The target was the bacterial ribosome-associated translation inhibitor RaiA.

Target sequence: MKLTITSRHFKAGEELESLVREALEHVRSFHDGVIGADVVLERANNACSAEFVLKLNGKTLVAKETAEDFFKAIHGAREALVRQIRKLKTKEQRWER

Starting nanobody, numbered sequentially along the chain: QVQLVESGGRLVQTGGSLRLSCAASGDTSRVLAYGWFRQAPGKEREFVAAINVKDGSTYYADSVAGRFTISRDNAKNTVALQMNSLKPEDTAIYYCAALSLTRTGNTAFYWGQGTQVTVSS

Predicted complex (target, then binder):
């Protein structure tokens, strides 16, 4: 899986990169077709945000969460992607029939 | 600055339980979240669990969800990790971490020295 992590106006470090990788491995367990992700982390306006742009074959899923800390922001974005994947897989099953 | 001291790591049997503790001192007023990370030999350090200081929300890695519980005692400035149903794969050095604001409004991680947990088969 191809992963790009960008941090805006701060240095993310190994800690946040590890957290992002864990989140993406969680998301991948829900769909075999994940080919990559672009993740943007930002600390601004007294808030932490995480934006995940998840790439599947021919589709892109986007989740952005803003929270008090990066654990919460990344977790929220991860859960939003899982919800989108579950909706996508339900549609795929219907069309395959 | 935040200082973190872990304790409680030891040898346990598969299926056993263990409670880790982390004492936080120094300028803890800027801490946004506390967490636990672990590192097994030859592997990268990985996220285990975190707790938000403001609202107490908890977050877990998939590999530990349902087995581990992170908690915080605000009065004692301690963070705990209750580990149940331990597996050999849980063998690692466990690090307490604090995600804190810097004076410039950025964030920084502070780390303890780590405590060894070994789960025998």
């Amino acid at each position: 899986m191809k992963l790009t992590i960008t941090s805006r106006h701060f240095k993310a470090g190994e800690e946040l990169e590890s957290l992002v990788r864990e989140a993406l491995e969680h998301v991948r367990s829900f769909h075999d077709g994940v080919i990559g992700a672009d993740v943007v982390l930002e600390r601004a306006n007294n808030a932490c945000s995480a934006e995940f742009v998840l790439k599947l074959n021919g589709k892109t899923l986007v989740a952005k969460e803003t929270a008090e800390d990066f654990f919460k922001a990344i977790h929220g974005a991860r859960e939003a992607l899982v919800r989108q994947i579950r909706k996508l897989k339900t549609k795929e099953q219907r069309w395959e029939r | 600055q935040v200082q973190l001291v872990e304790s409680g790591g030891r040898l346990v049997q598969t299926g056993g339980s263990l409670r880790l503790s982390c004492a936080a001192s120094g300028d803890t007023s800027r801490v946004l979240a506390y967490g636990w990370f672990r590192q097994a030999p030859g592997k990268e350090r990985e996220f285990v669990a975190a707790i938000n200081v403001k609202d107490g929300s908890t977050y877990y890695a998939d590999s530990v969800a349902g087995r581990f519980t992170i908690s915080r005692d605000n009065a004692k400035n301690t963070v705990a990790l209750q580990m149940n149903s331990l597996k050999p794969e849980d063998t690692a050095i466990y690090y307490c971490a604090a995600l804190s604001l810097t004076r410039t409004g950025n964030t920084a991680f502070y780390w303890g020295q780590g405590t060894q947990v070994t789960v025998s088969s």

Every structure, and every verdict on whether binding rose, fell or held, was computed rather than measured.

The first variant carried Y59H in the binder's CDR2, and computed binding went down sharply. Tyr59 had rested against the target's helical residues Lys72 and His75, whereas histidine gave no reliable pose. Its smaller, more polar ring may have covered that surface poorly.

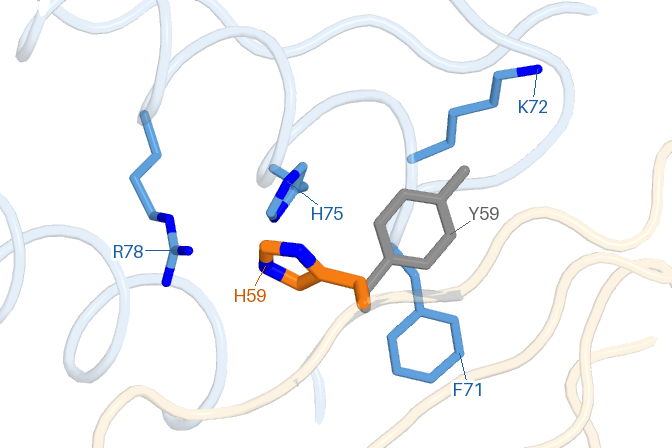
Y59H overlaid on the earlier pose, with the old side chain gray, the new one orange, and target Phe71, Lys72, His75 and Arg78 blue. The close-ups each come from a single predicted structure, whose polar contacts are dashed; the text counts only contacts that most of the models share.

Y59S also sent computed binding far below that of the starting design, still the incumbent. The complex could not be modelled with confidence. Serine kept a hydroxyl but lacked the ring that had lain against target Lys72 and His75, suggesting that a hydroxyl alone was insufficient.

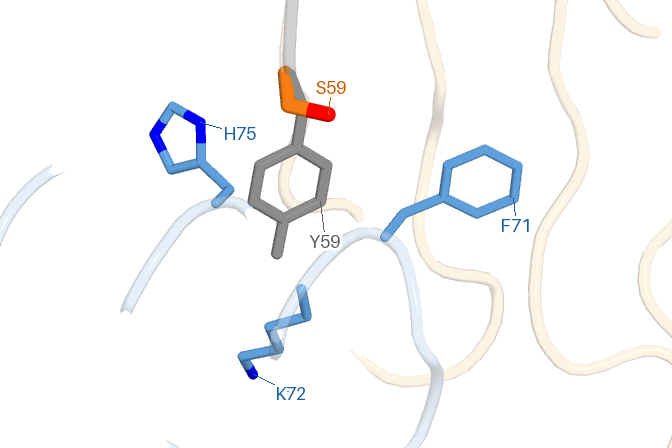
Y59S overlaid on the earlier pose, beside target Phe71, Lys72 and His75.

With L32I in CDR1, computed binding went down. Leu32 had touched Asp69 in a target loop, and its isomer left the docking uncertain. Isoleucine branches closer to the backbone, so shape was a likelier cause than size.

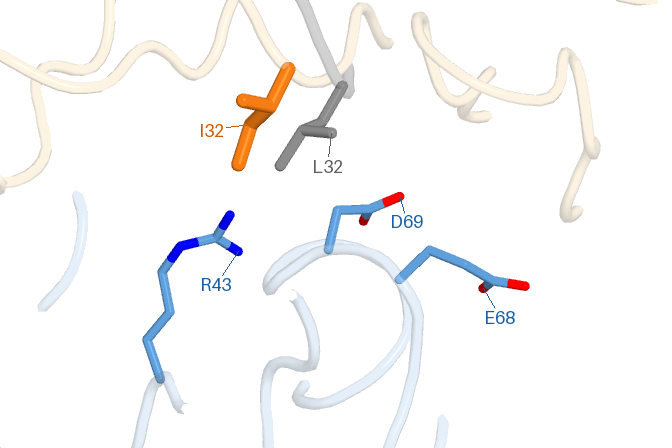
L32I near target Arg43, Glu68 and Asp69.

The neighbouring edit A33I brought a large drop in computed binding. Ala33 had fitted its methyl group against target Asp69 and Phe71. No dependable pose emerged with isoleucine, which was probably too bulky for that space.

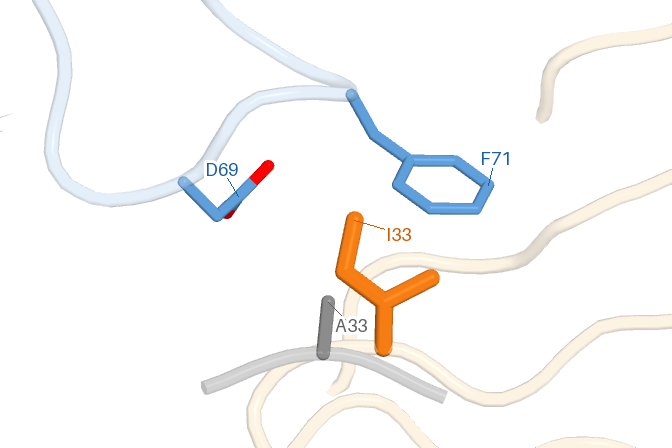
A33I beside target Asp69 and Phe71.

T107L in CDR3 drove computed binding up sharply, and this variant became the incumbent. Thr107 had only grazed the target's strand residue Arg43 and helical Phe70, while leucine packed against both. A longer, nonpolar side chain plausibly suited the phenyl ring and the hydrocarbon stem of the arginine.

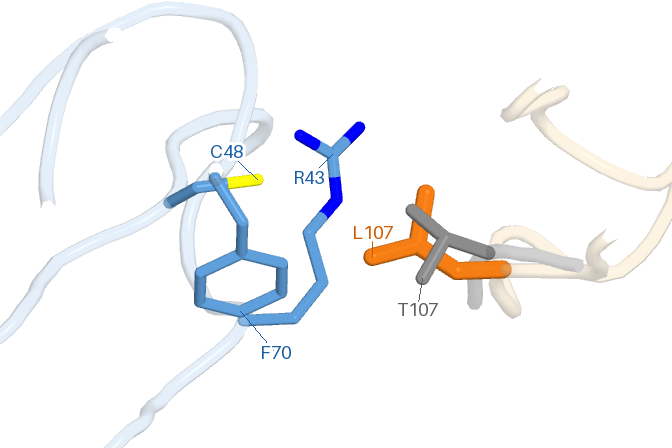
T107L with target Arg43, Cys48 and Phe70.

On that background, Y59Q took computed binding far down. The incumbent's Tyr59 lay against target Phe71, Lys72 and His75, but the glutamine variant could not be placed reliably. A flexible amide was apparently no substitute for a broad aromatic face.

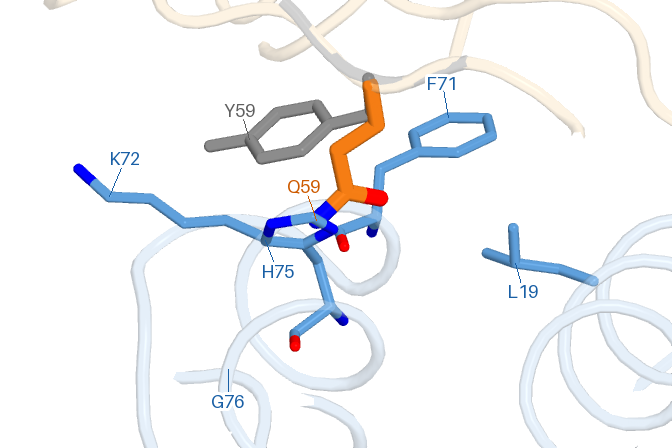
Y59Q overlaid on the earlier pose, with target Leu19, Phe71, Lys72, His75 and Gly76.

D55S and Y59W were made together in CDR2, and computed binding fell steeply. Serine removed the charge with which Asp55 had formed a salt bridge to target Lys72, despite sitting near the similarly charged Glu68. Tryptophan enlarged the ring that had met target Phe71, Lys72 and His75. The pose became uncertain, and neither edit could be blamed alone.

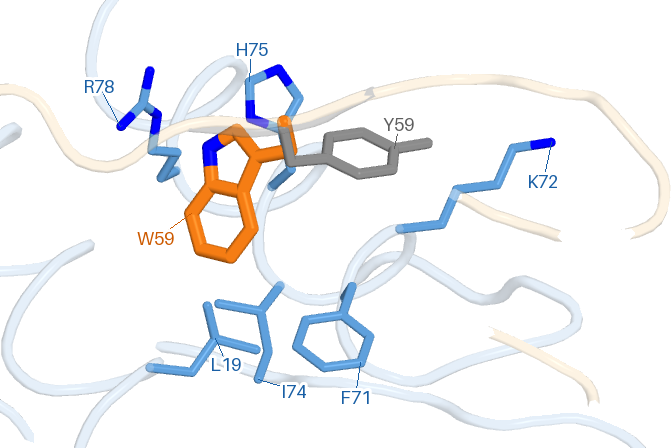
Y59W overlaid on the earlier pose, with target Leu19, Phe71, Lys72, Ile74, His75 and Arg78.

Pairing V31T in CDR1 with F109L in CDR3 moved computed binding up, and both edits were carried forward. Position 31 had no consistent target contact before or after. Leu109 kept the phenylalanine's contacts with target Glu15, Leu16 and Phe71, and added Leu19.

The binder also shifted. In its framework, Phe37 reached target Leu19 and Glu44 packed against and hydrogen-bonded to target His26, while Phe47 let go of target Ser18 and Leu19. Binder Asn52 lost its hydrogen bond to target Asp69. Leucine may have settled better between the target's helices, though its effect was not separated from that of V31T.

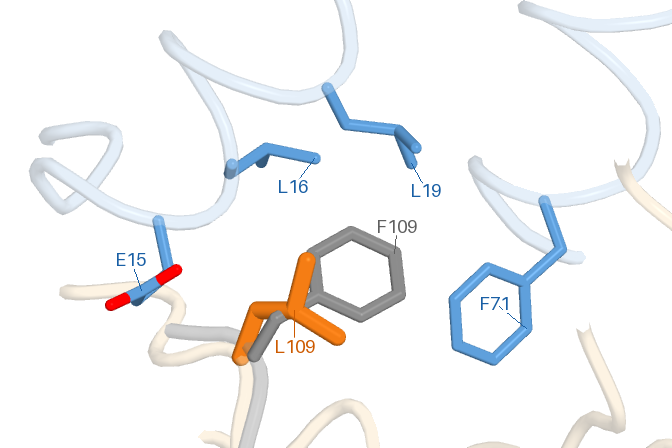
F109L with the old binder overlaid on the new pose, among target Glu15, Leu16, Leu19 and Phe71.

After A108Y in CDR3, computed binding went down heavily. Ala108 had made no lasting contact with the target, and tyrosine yielded no trustworthy pose, so the contacts did not explain the loss. A large ring might have disturbed the loop carrying Leu107 and Leu109.

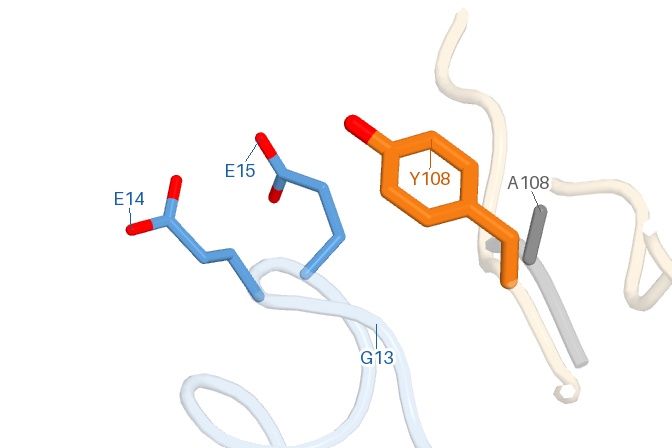
A108Y overlaid on the earlier pose, near target Gly13, Glu14 and Glu15.

L99V, also in CDR3, lowered computed binding greatly. Leu99 had spanned target Phe70 and Phe71, but the shorter valine reached only Phe71. Elsewhere, binder Asn52 lost a hydrogen bond to the backbone of target Glu68, and binder Asp62 approached the like charge of target Glu79. New framework contacts with target Glu22 and His26 apparently could not compensate.

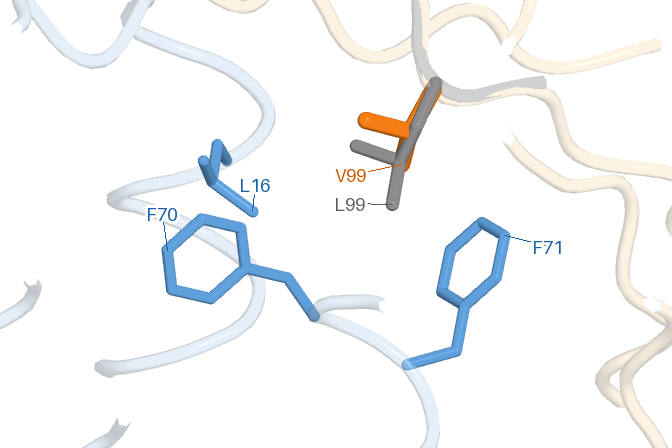
L99V beside target Leu16, Phe70 and Phe71.

With the CDR3 edit N106M, computed binding went up, giving a new incumbent. Asn106 had leaned on Lys11 in a target loop, and methionine extended that contact to Gly13. Its long, nonpolar chain may have lain more snugly along the loop. The gain came even though binder Trp111 stopped packing against target Glu15 and binder Asp62 drew near target Glu79.

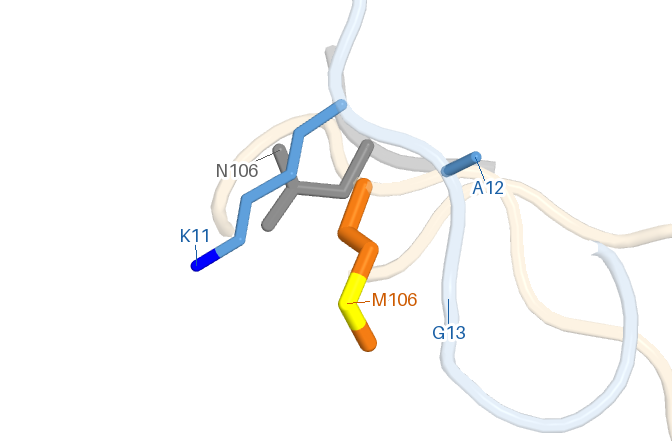
N106M alongside target Lys11, Ala12 and Gly13.

Combining Y59D in CDR2 with L101P in CDR3 pushed computed binding far down. Tyr59 had covered target Lys72 and His75, and Leu101 had touched target Arg43; the variant had no convincing pose. Losing tyrosine could have sufficed, given the earlier edits there, but proline may also have distorted CDR3.

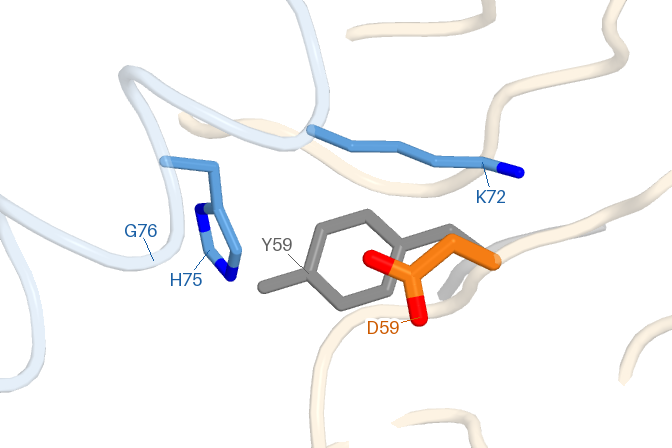
Y59D near target Lys72, His75 and Gly76.

G105A in CDR3 left computed binding essentially unchanged, and the incumbent kept its glycine. Gly105 had skimmed target Lys11, and alanine brushed Phe10 and Lys11 just as lightly. The added methyl group seemed to bury too little surface to matter.

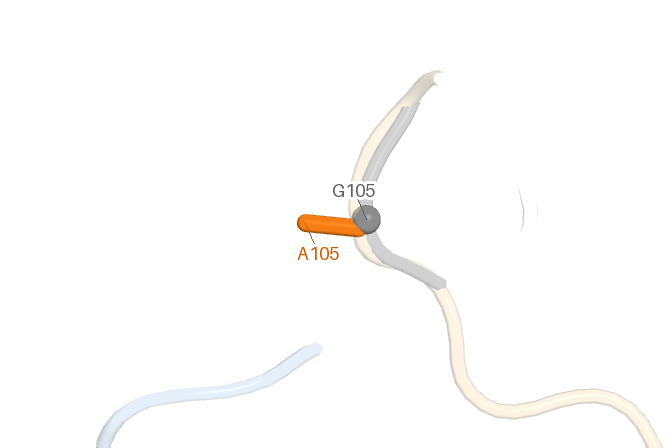
G105A, with no target residue close enough to be drawn.

L109Y made computed binding go down steeply. Leu109 had nestled among target Glu15, Leu16, Leu19 and Phe71, whereas tyrosine left the binder's placement unresolved. Phenylalanine had been accommodated here earlier, so the trouble may have been the added hydroxyl, or a ring fitting poorly in the shifted pose.

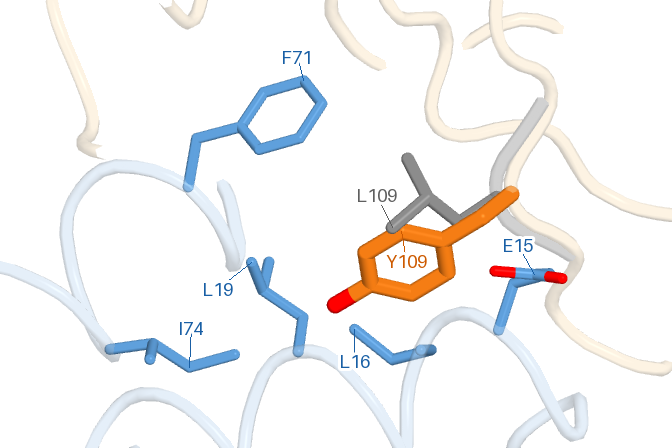
L109Y overlaid on the earlier pose, among target Glu15, Leu16, Leu19, Phe71 and Ile74.

L99V was tried again, now alongside Met106, and computed binding dropped far below the incumbent's. Here Leu99 touched target Leu16 as well as Phe70 and Phe71, and valine produced no reliable complex. It again appeared too short for this hydrophobic cluster.

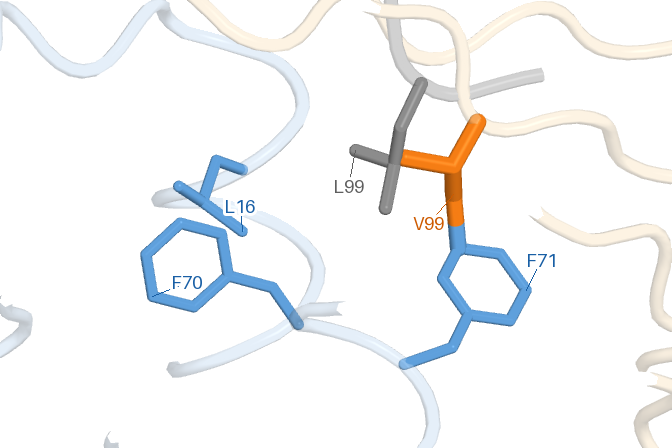
L99V with target Leu16, Phe70 and Phe71.

A larger residue at the same site, L99Y, likewise cut computed binding severely. No credible pose replaced the one in which leucine met target Leu16, Phe70 and Phe71. Together with the valine results, this suggested a space closely matched to leucine, with little room for a rigid, polar-tipped ring.

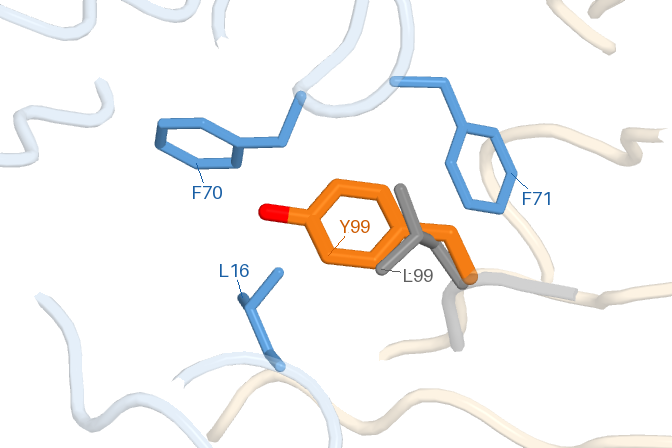
L99Y overlaid on the earlier pose, beside target Leu16, Phe70 and Phe71.

With L109R, computed binding went down by a wide margin. Arginine formed a salt bridge with target Glu15, hydrogen-bonded to the backbone of Lys11 and touched Gly13, but gave up leucine's contacts with Leu16, Leu19 and Phe71. As the pose moved, binder Phe47 and Asn52 gained contacts, while binder Glu44 and Arg45 parted from target His26 and Glu22. The new polar bonds probably could not repay the lost hydrophobic packing.

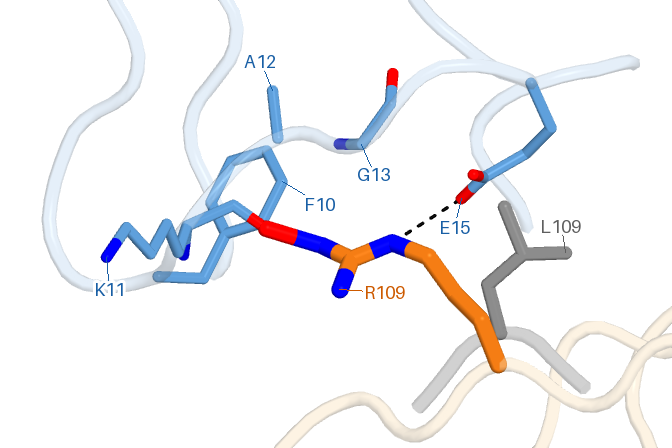
L109R with the old binder overlaid on the new pose, near target Phe10, Lys11, Ala12, Gly13 and Glu15.

L101N in CDR3 held computed binding about level and was not adopted. Leucine's packing against target Arg43 gave way to a hydrogen bond with the same residue, and binder Asp62 no longer sat close to target Glu79. The exchange looked roughly even, perhaps because arginine offers both a nonpolar stem and a polar tip.

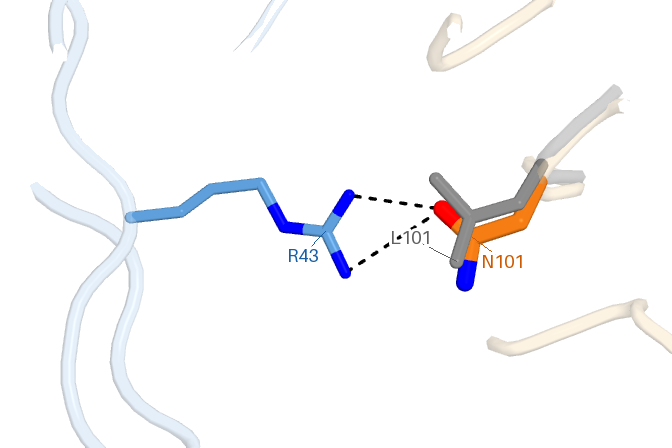
L101N beside target Arg43.

The best design overall carried V31T, N106M, T107L and F109L. Its computed binding was far above that of the start, and its interface was predicted with confidence.

Final sequence: QVQLVESGGRLVQTGGSLRLSCAASGDTSRTLAYGWFRQAPGKEREFVAAINVKDGSTYYADSVAGRFTISRDNAKNTVALQMNSLKPEDTAIYYCAALSLTRTGMLALYWGQGTQVTVSS

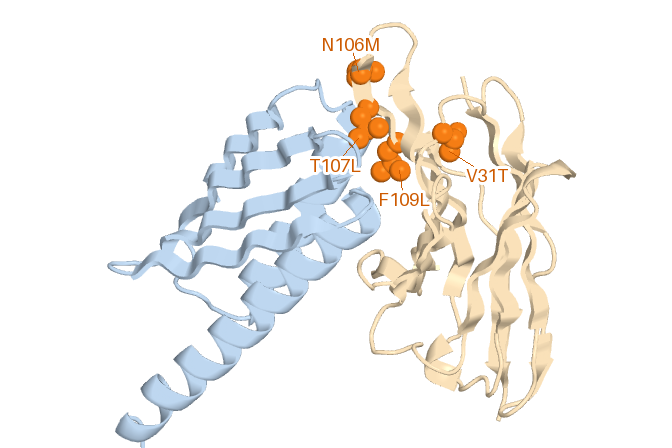
The whole final complex, with the target pale blue, the binder pale orange and the side chains that differ from the start as orange spheres.

The predictions favored a binder that covered RaiA's hydrophobic patch of Leu16, Leu19, Phe70 and Phe71 with leucines at CDR3 positions 99, 107 and 109, supported by framework Phe37 and a small Ala33. They also favored methionine at 106, lying along the target loop where the backbone of Leu107 hydrogen-bonded to Lys11 and Gly13, and tyrosine at 59, against target Lys72 and His75. Polar contacts completed the modelled interface, including binder Glu44 with target His26 and binder Arg45 with target Glu22. Binder position 101 tolerated asparagine, and 105 tolerated alanine. The predictions argued against replacing Tyr59, putting isoleucine at 32, adding bulk at 33 or 108, shortening or enlarging Leu99, and placing a polar-tipped or charged side chain at 109, even one that gained a salt bridge.